# Editing an antibody against a DUF4325 protein

The surface we are looking at joins a loop rich in aspartate and phenylalanine to a helical face and a short stretch of strand. It belongs to a DUF4325 domain-containing protein from Pseudomonadota, and an antibody Fv covers it. Every structure and binding effect here is computed, not measured.

Target: MNSQQPKDKQLSVADDFSPFPAGRFHDDGEFNGTRFREDFLVPALQALEPAGHLIVTFEGVAGLGSSFLDEAFGGLVRVDGYSKERLDECLEISAGADHELDDFVELALRYIQRAAEG

Starting Fv: VH: EVQLLESGGGVVQPGGSLRLSCAASGFVFPLFNMNWVRQAPGRGLEWVSAINWDGGRTYYADSVKGRFTISRDNSKNTLYLQMNSLRAEDTAVYYCAKGRGPSEEGYIPASFKYWGQGTLVTVSS VL: DIVMTQSPLSLPVTPGEPASISCRSSQSLQASDGYNYLDWYLQKPGQSPQLLIYLAYVRASGVPDRFSGSGSGTDFTLKISRVEAEDVGVYYCMQSLQSSVTFGQGTRLEIK

Numbering is sequential along each chain. Antibody residues carry HC for heavy chain or LC for light chain; unprefixed residues are the target's.

## Trial 1

We begin with LC Y54→H / LC Y57→F / LC S61→D, and computed binding goes down sharply. Framework residue LC Y54 hydrogen-bonds to D15 and the A14 backbone. In CDR-L2, LC Y57 grazes F20, while LC S61 hydrogen-bonds to D15 and the E59 backbone. The variant has no reliable pose, but an aspartate between those acids plausibly repels them.

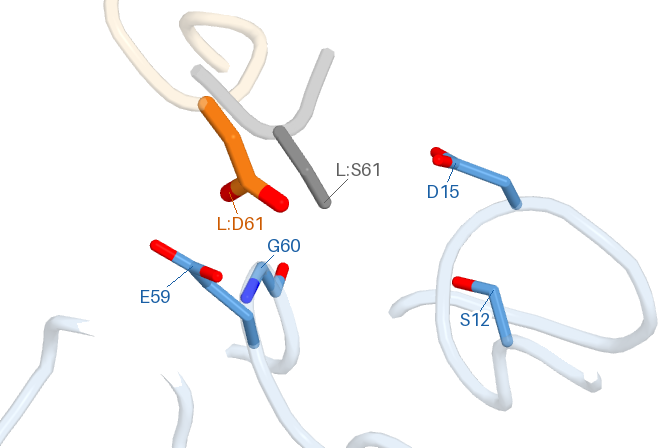
LC S61→D near D15 and E59, with the old side chain gray, the new one orange and target residues blue. In every panel, a dashed line is a polar contact in that particular model; the text follows the consensus of the predictions, so the two can differ.

## Trial 2

With HC R100→F / LC Y35→A / LC L55→A, computed binding goes far down. HC R100, in CDR-H3, hydrogen-bonds to the F17 backbone, which a phenylalanine side chain cannot do. The alanines remove bulk that CDR-L1 and CDR-L2 rest against F20 and P19, respectively. No convincing complex emerges, and either loss could matter.

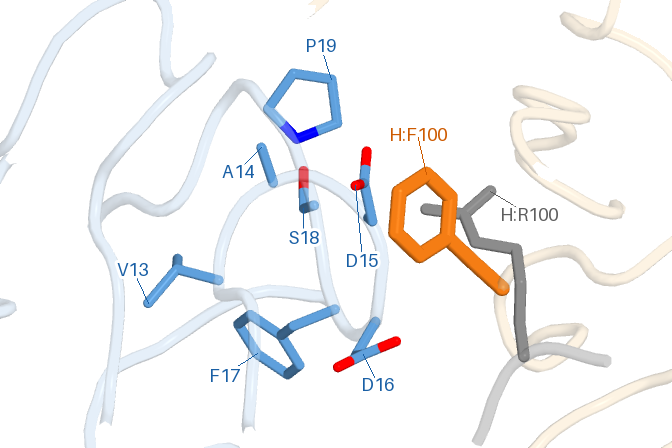
HC R100→F beside the loop from V13 to P19.

## Trial 3

HC L31→F / HC R100→S / LC V58→I sends computed binding steeply down. HC L31, in CDR-H1, lies against F40 and P43, and LC V58, in CDR-L2, against P19 and F20. Larger replacements may crowd these spots, and serine may not reach F17, though the placement is too uncertain to tell.

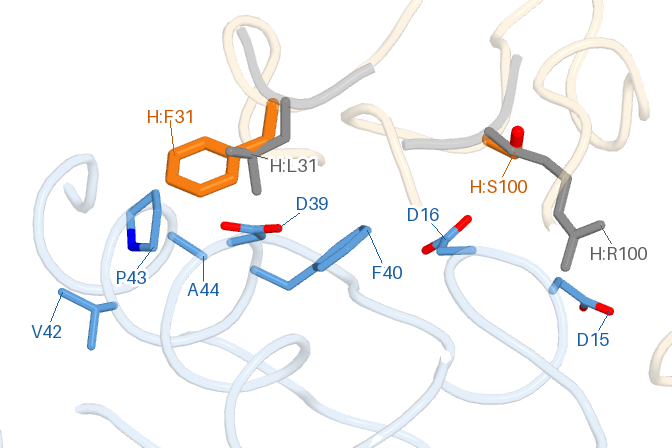
HC L31→F / HC R100→S laid onto the earlier pose, with D15, D16, F40 and P43.

## Trial 4

Next comes HC L31→K / LC Y35→D / LC S61→D, and computed binding goes down heavily, leaving no dependable pose. Charges replace the side chains touching F40 and F20, probably a poor match for nonpolar rings. The aspartate near D15 and E59 also returns.

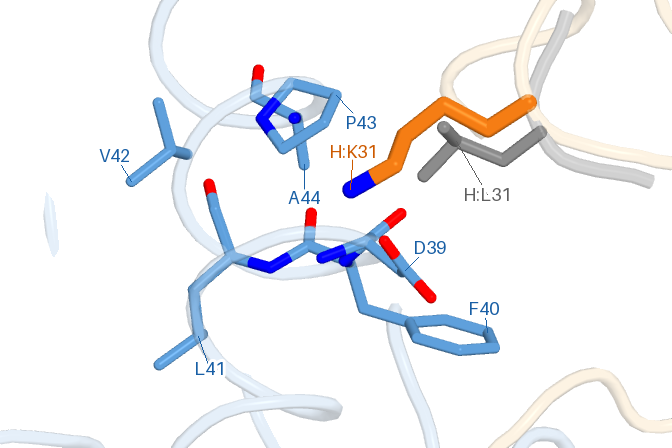
HC L31→K laid onto the earlier pose, near D39, F40 and P43.

## Trial 5

For HC L31→I / HC G101→L / LC Y35→M, computed binding goes down. The partners of F40 and F20 stay hydrophobic but change shape. HC G101, in CDR-H3, skims D16 and F40, where leucine may lack room. Without a trustworthy pose, that remains conjecture.

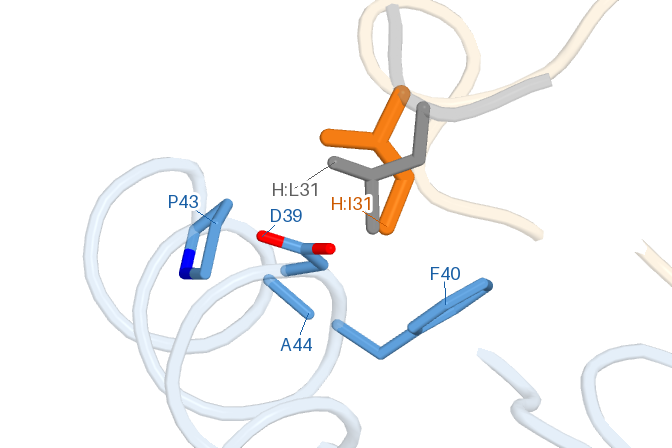
HC L31→I near F40 and P43.

## Trial 6

HC G26→L / HC F32→N / LC Y35→I takes computed binding a long way down. In CDR-H1, HC G26 pairs backbone to backbone with Q10, and HC F32 leans on D16 and F40. The new arrangement is unresolved, but losing aromatic rings from both chains may cost packing.

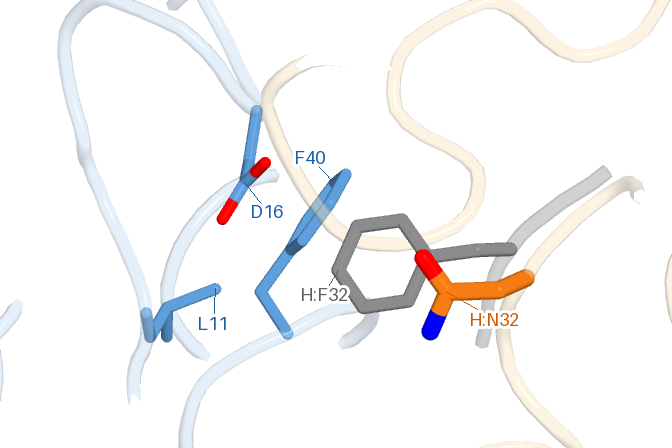
HC F32→N laid onto the earlier pose, with L11, D16 and F40.

## Trial 7

We try HC G26→L / HC K113→W / LC V58→P, and computed binding goes down markedly. Tryptophan cannot reproduce the salt bridge from HC K113, in CDR-H3, to D15. Proline may distort CDR-L2 over P19 and F20, and leucine restricts the backbone beside Q10. No clear pose separates these possibilities.

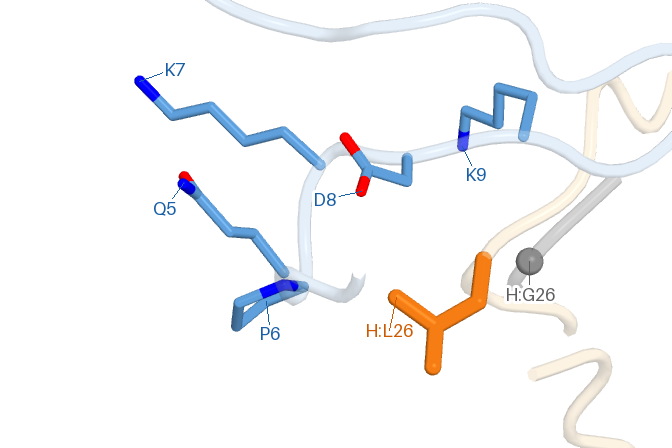
HC G26→L laid onto the earlier pose, near Q5 through K9.

## Trial 8

With HC F27→W / HC P30→F / HC P102→R, computed binding goes up. In CDR-H1, HC W27 only brushes K9 and Q10, like its predecessor. HC P30 had no lasting contact, whereas phenylalanine reaches the nonpolar helix residues P43 and A47.

In CDR-H3, arginine keeps the proline's packing against F40 and forms a salt bridge with D39, though the backbone bond to R35 drops away. Either new interaction could help. All three edits enter the current lead.

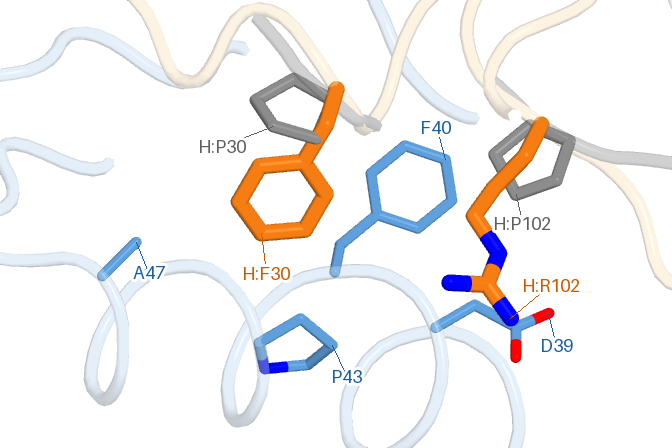
HC P102→R / HC P30→F with D39, F40, P43 and A47.

## Trial 9

After HC G26→N / LC Y54→D / LC Y57→V, computed binding goes down substantially. HC N26 preserves the backbone bond to Q10. LC D54, however, loses the tyrosine's bonds to A14 and D15 and scarcely reaches P19. LC V57 gives up packing against F20, and LC S61 releases D15. A weakened light-chain grip is the likely cause.

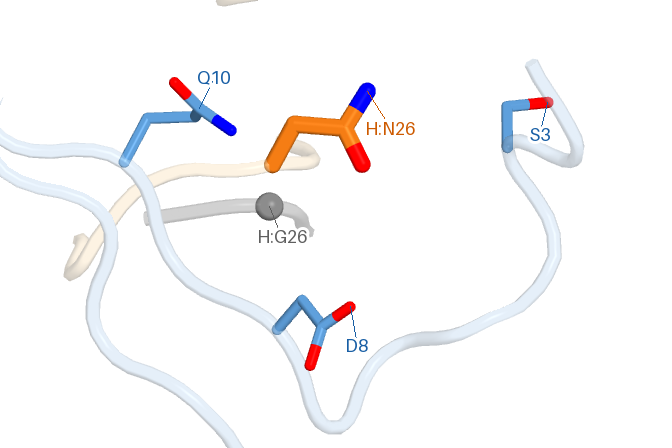
HC G26→N near S3, D8 and Q10.

## Trial 10

Computed binding for HC W27→F / HC E105→S / LC S96→G goes up. The restored HC F27 still just grazes K9 and Q10. The other positions, in CDR-H3 and CDR-L3, make no stable target contact before or after, so contacts don't explain the gain. Removing an acid near an acidic surface might help. This becomes the current lead.

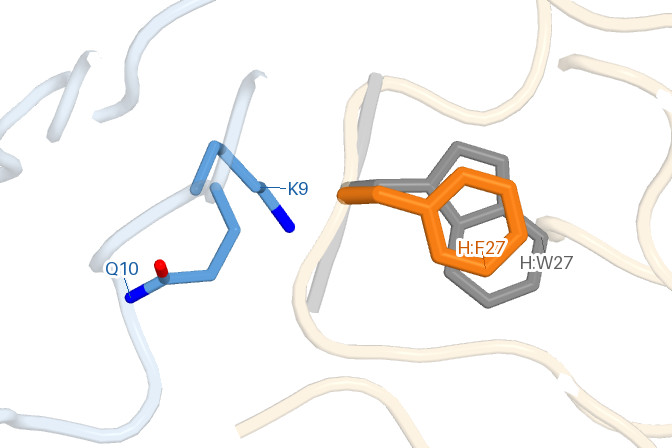
HC W27→F beside K9 and Q10.

## Trial 11

HC F32→I / LC A60→P / LC S99→N makes computed binding go up. Isoleucine rests on D16, as phenylalanine did, and the light-chain edits, in CDR-L2 and CDR-L3, stay clear of the target.

Elsewhere, LC L55 gains F20 and LC S61 gains a hydrogen bond to E59, while some contacts with K9, Q10 and A14 disappear. Proline may stiffen CDR-L2 usefully, but no edit is isolated. We carry all three forward.

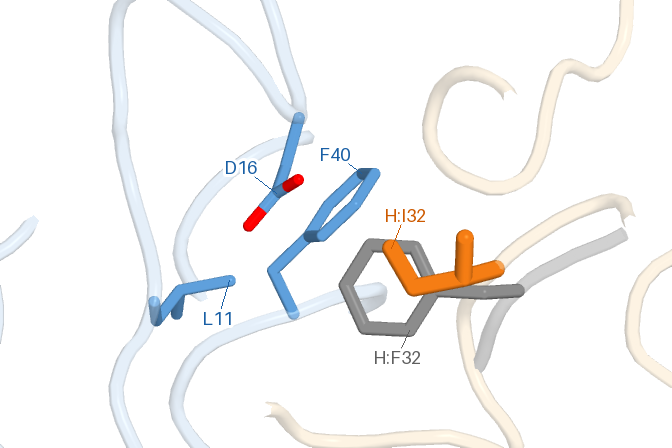
HC F32→I with L11, D16 and F40.

## Trial 12

Now we test HC G26→Q / HC F30→W / LC V58→Y: computed binding goes down by a wide margin. The backbone bond to Q10 survives. HC W30 keeps A47 but trades P43 for K9 and A44, and neighboring contacts rearrange. LC Y58 keeps F20 but loses P19. The bigger rings seem to fit these patches less well.

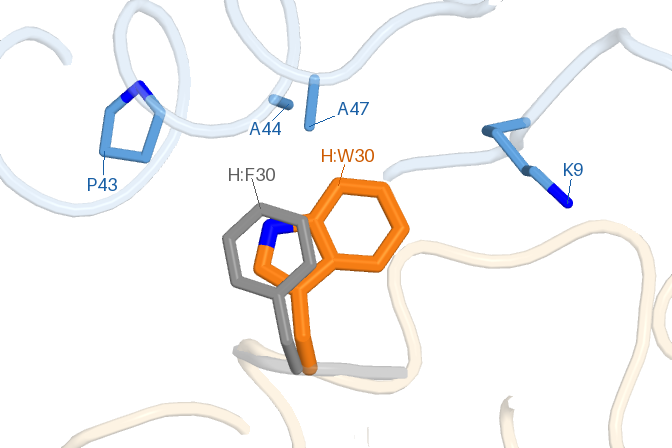
HC F30→W with K9, P43, A44 and A47.

## Trial 13

Under HC K98→Y / HC G101→I / HC R102→H, computed binding goes down strongly, and no credible pose remains. These CDR-H3 edits remove the lysine that pairs with D16 and the arginine that pairs with D39. HC G101 bonds to the D16 backbone in the current lead, a close approach that isoleucine could obstruct.

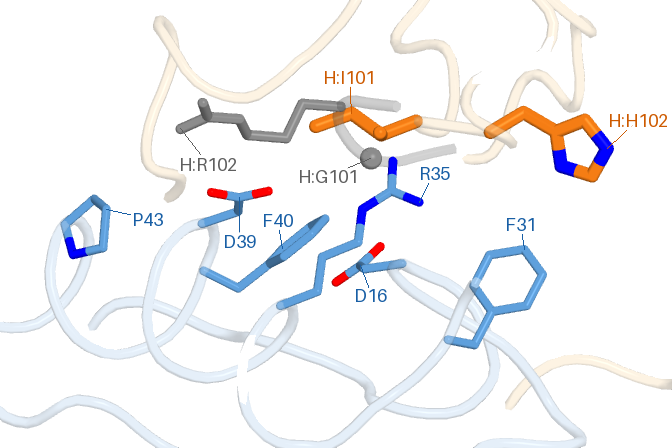
HC G101→I / HC R102→H near D16, R35, D39 and F40.

## Trial 14

HC W53→H / HC R102→P / LC V101→G leaves computed binding about level. The CDR-H2 and CDR-L3 positions make no persistent contact either way. Proline gives up D39 but retains F40 and the backbone bond to R35, which the current lead also has. HC E104 gains a backbone bond to E30. The D39 salt bridge therefore looks dispensable in this combination. We keep the current lead.

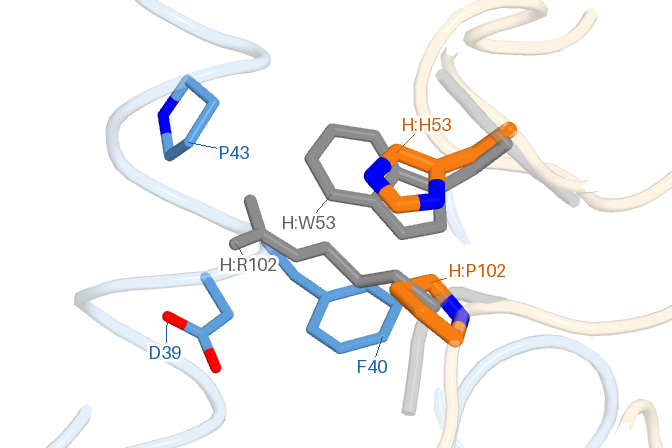
HC R102→P / HC W53→H with D39, F40 and P43.

## Trial 15

With HC I32→Q / HC S103→I / LC Y54→F, computed binding goes down a great deal. Glutamine hardly meets D16, and isoleucine in CDR-H3 loses the serine's hydrogen bond to E30. LC F54 preserves the P19 packing, the tyrosine's only contact by now, so suspicion falls more on the heavy-chain edits.

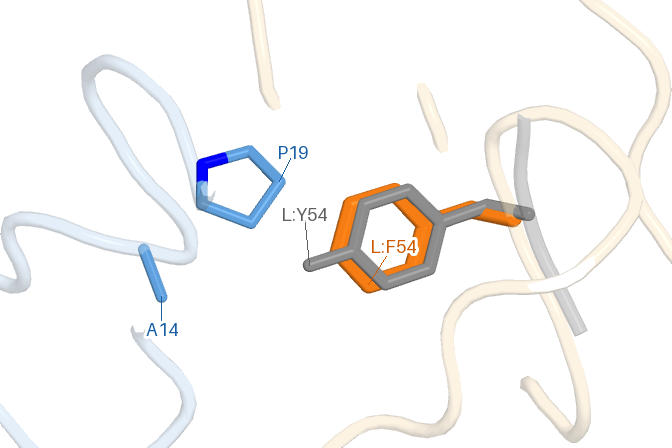
LC Y54→F beside A14 and P19.

## What this target wants

The best design comes from trial 11, with computed binding far above the start and a confidently modelled interface. It carries HC P30→F / HC F32→I / HC P102→R / HC E105→S and LC A60→P / LC S96→G / LC S99→N.

Final Fv: VH: EVQLLESGGGVVQPGGSLRLSCAASGFVFFLINMNWVRQAPGRGLEWVSAINWDGGRTYYADSVKGRFTISRDNSKNTLYLQMNSLRAEDTAVYYCAKGRGRSESGYIPASFKYWGQGTLVTVSS VL: DIVMTQSPLSLPVTPGEPASISCRSSQSLQASDGYNYLDWYLQKPGQSPQLLIYLAYVRPSGVPDRFSGSGSGTDFTLKISRVEAEDVGVYYCMQGLQNSVTFGQGTRLEIK

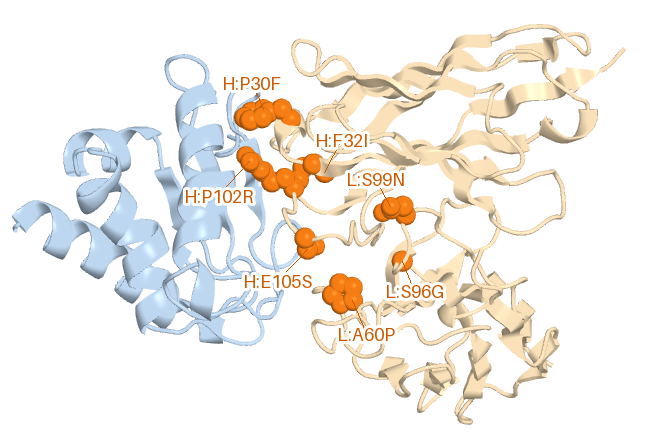
The final complex, with the target pale blue, the binder pale orange and side chains that differ from the start as orange spheres.

Because edits came in groups, each preference is an inference. On the helical face, the predictions favor well-fitted hydrophobes: HC F30 over P43 and A47, HC L31 against F40, and HC V28 against A44. At HC 102, either arginine or proline can cover F40. The P19–F20 patch suits the aromatic LC Y35, LC Y54 and LC Y57 and the aliphatic LC L55 and LC V58.

Around the acids, the predictions favor HC K98 for D16, HC K113 for D15, and the small hydrogen-bonding HC S103 and LC S61 for E30 and E59. Beside D16, they favor a hydrophobe at HC 32 and glycine at HC 101. Glycine at HC 26 also remains preferred, although other residues can keep its bond to Q10.

They argue against adding acids near D15 and E59, placing charges on the phenylalanine patches, and stripping away or enlarging side chains that already fit.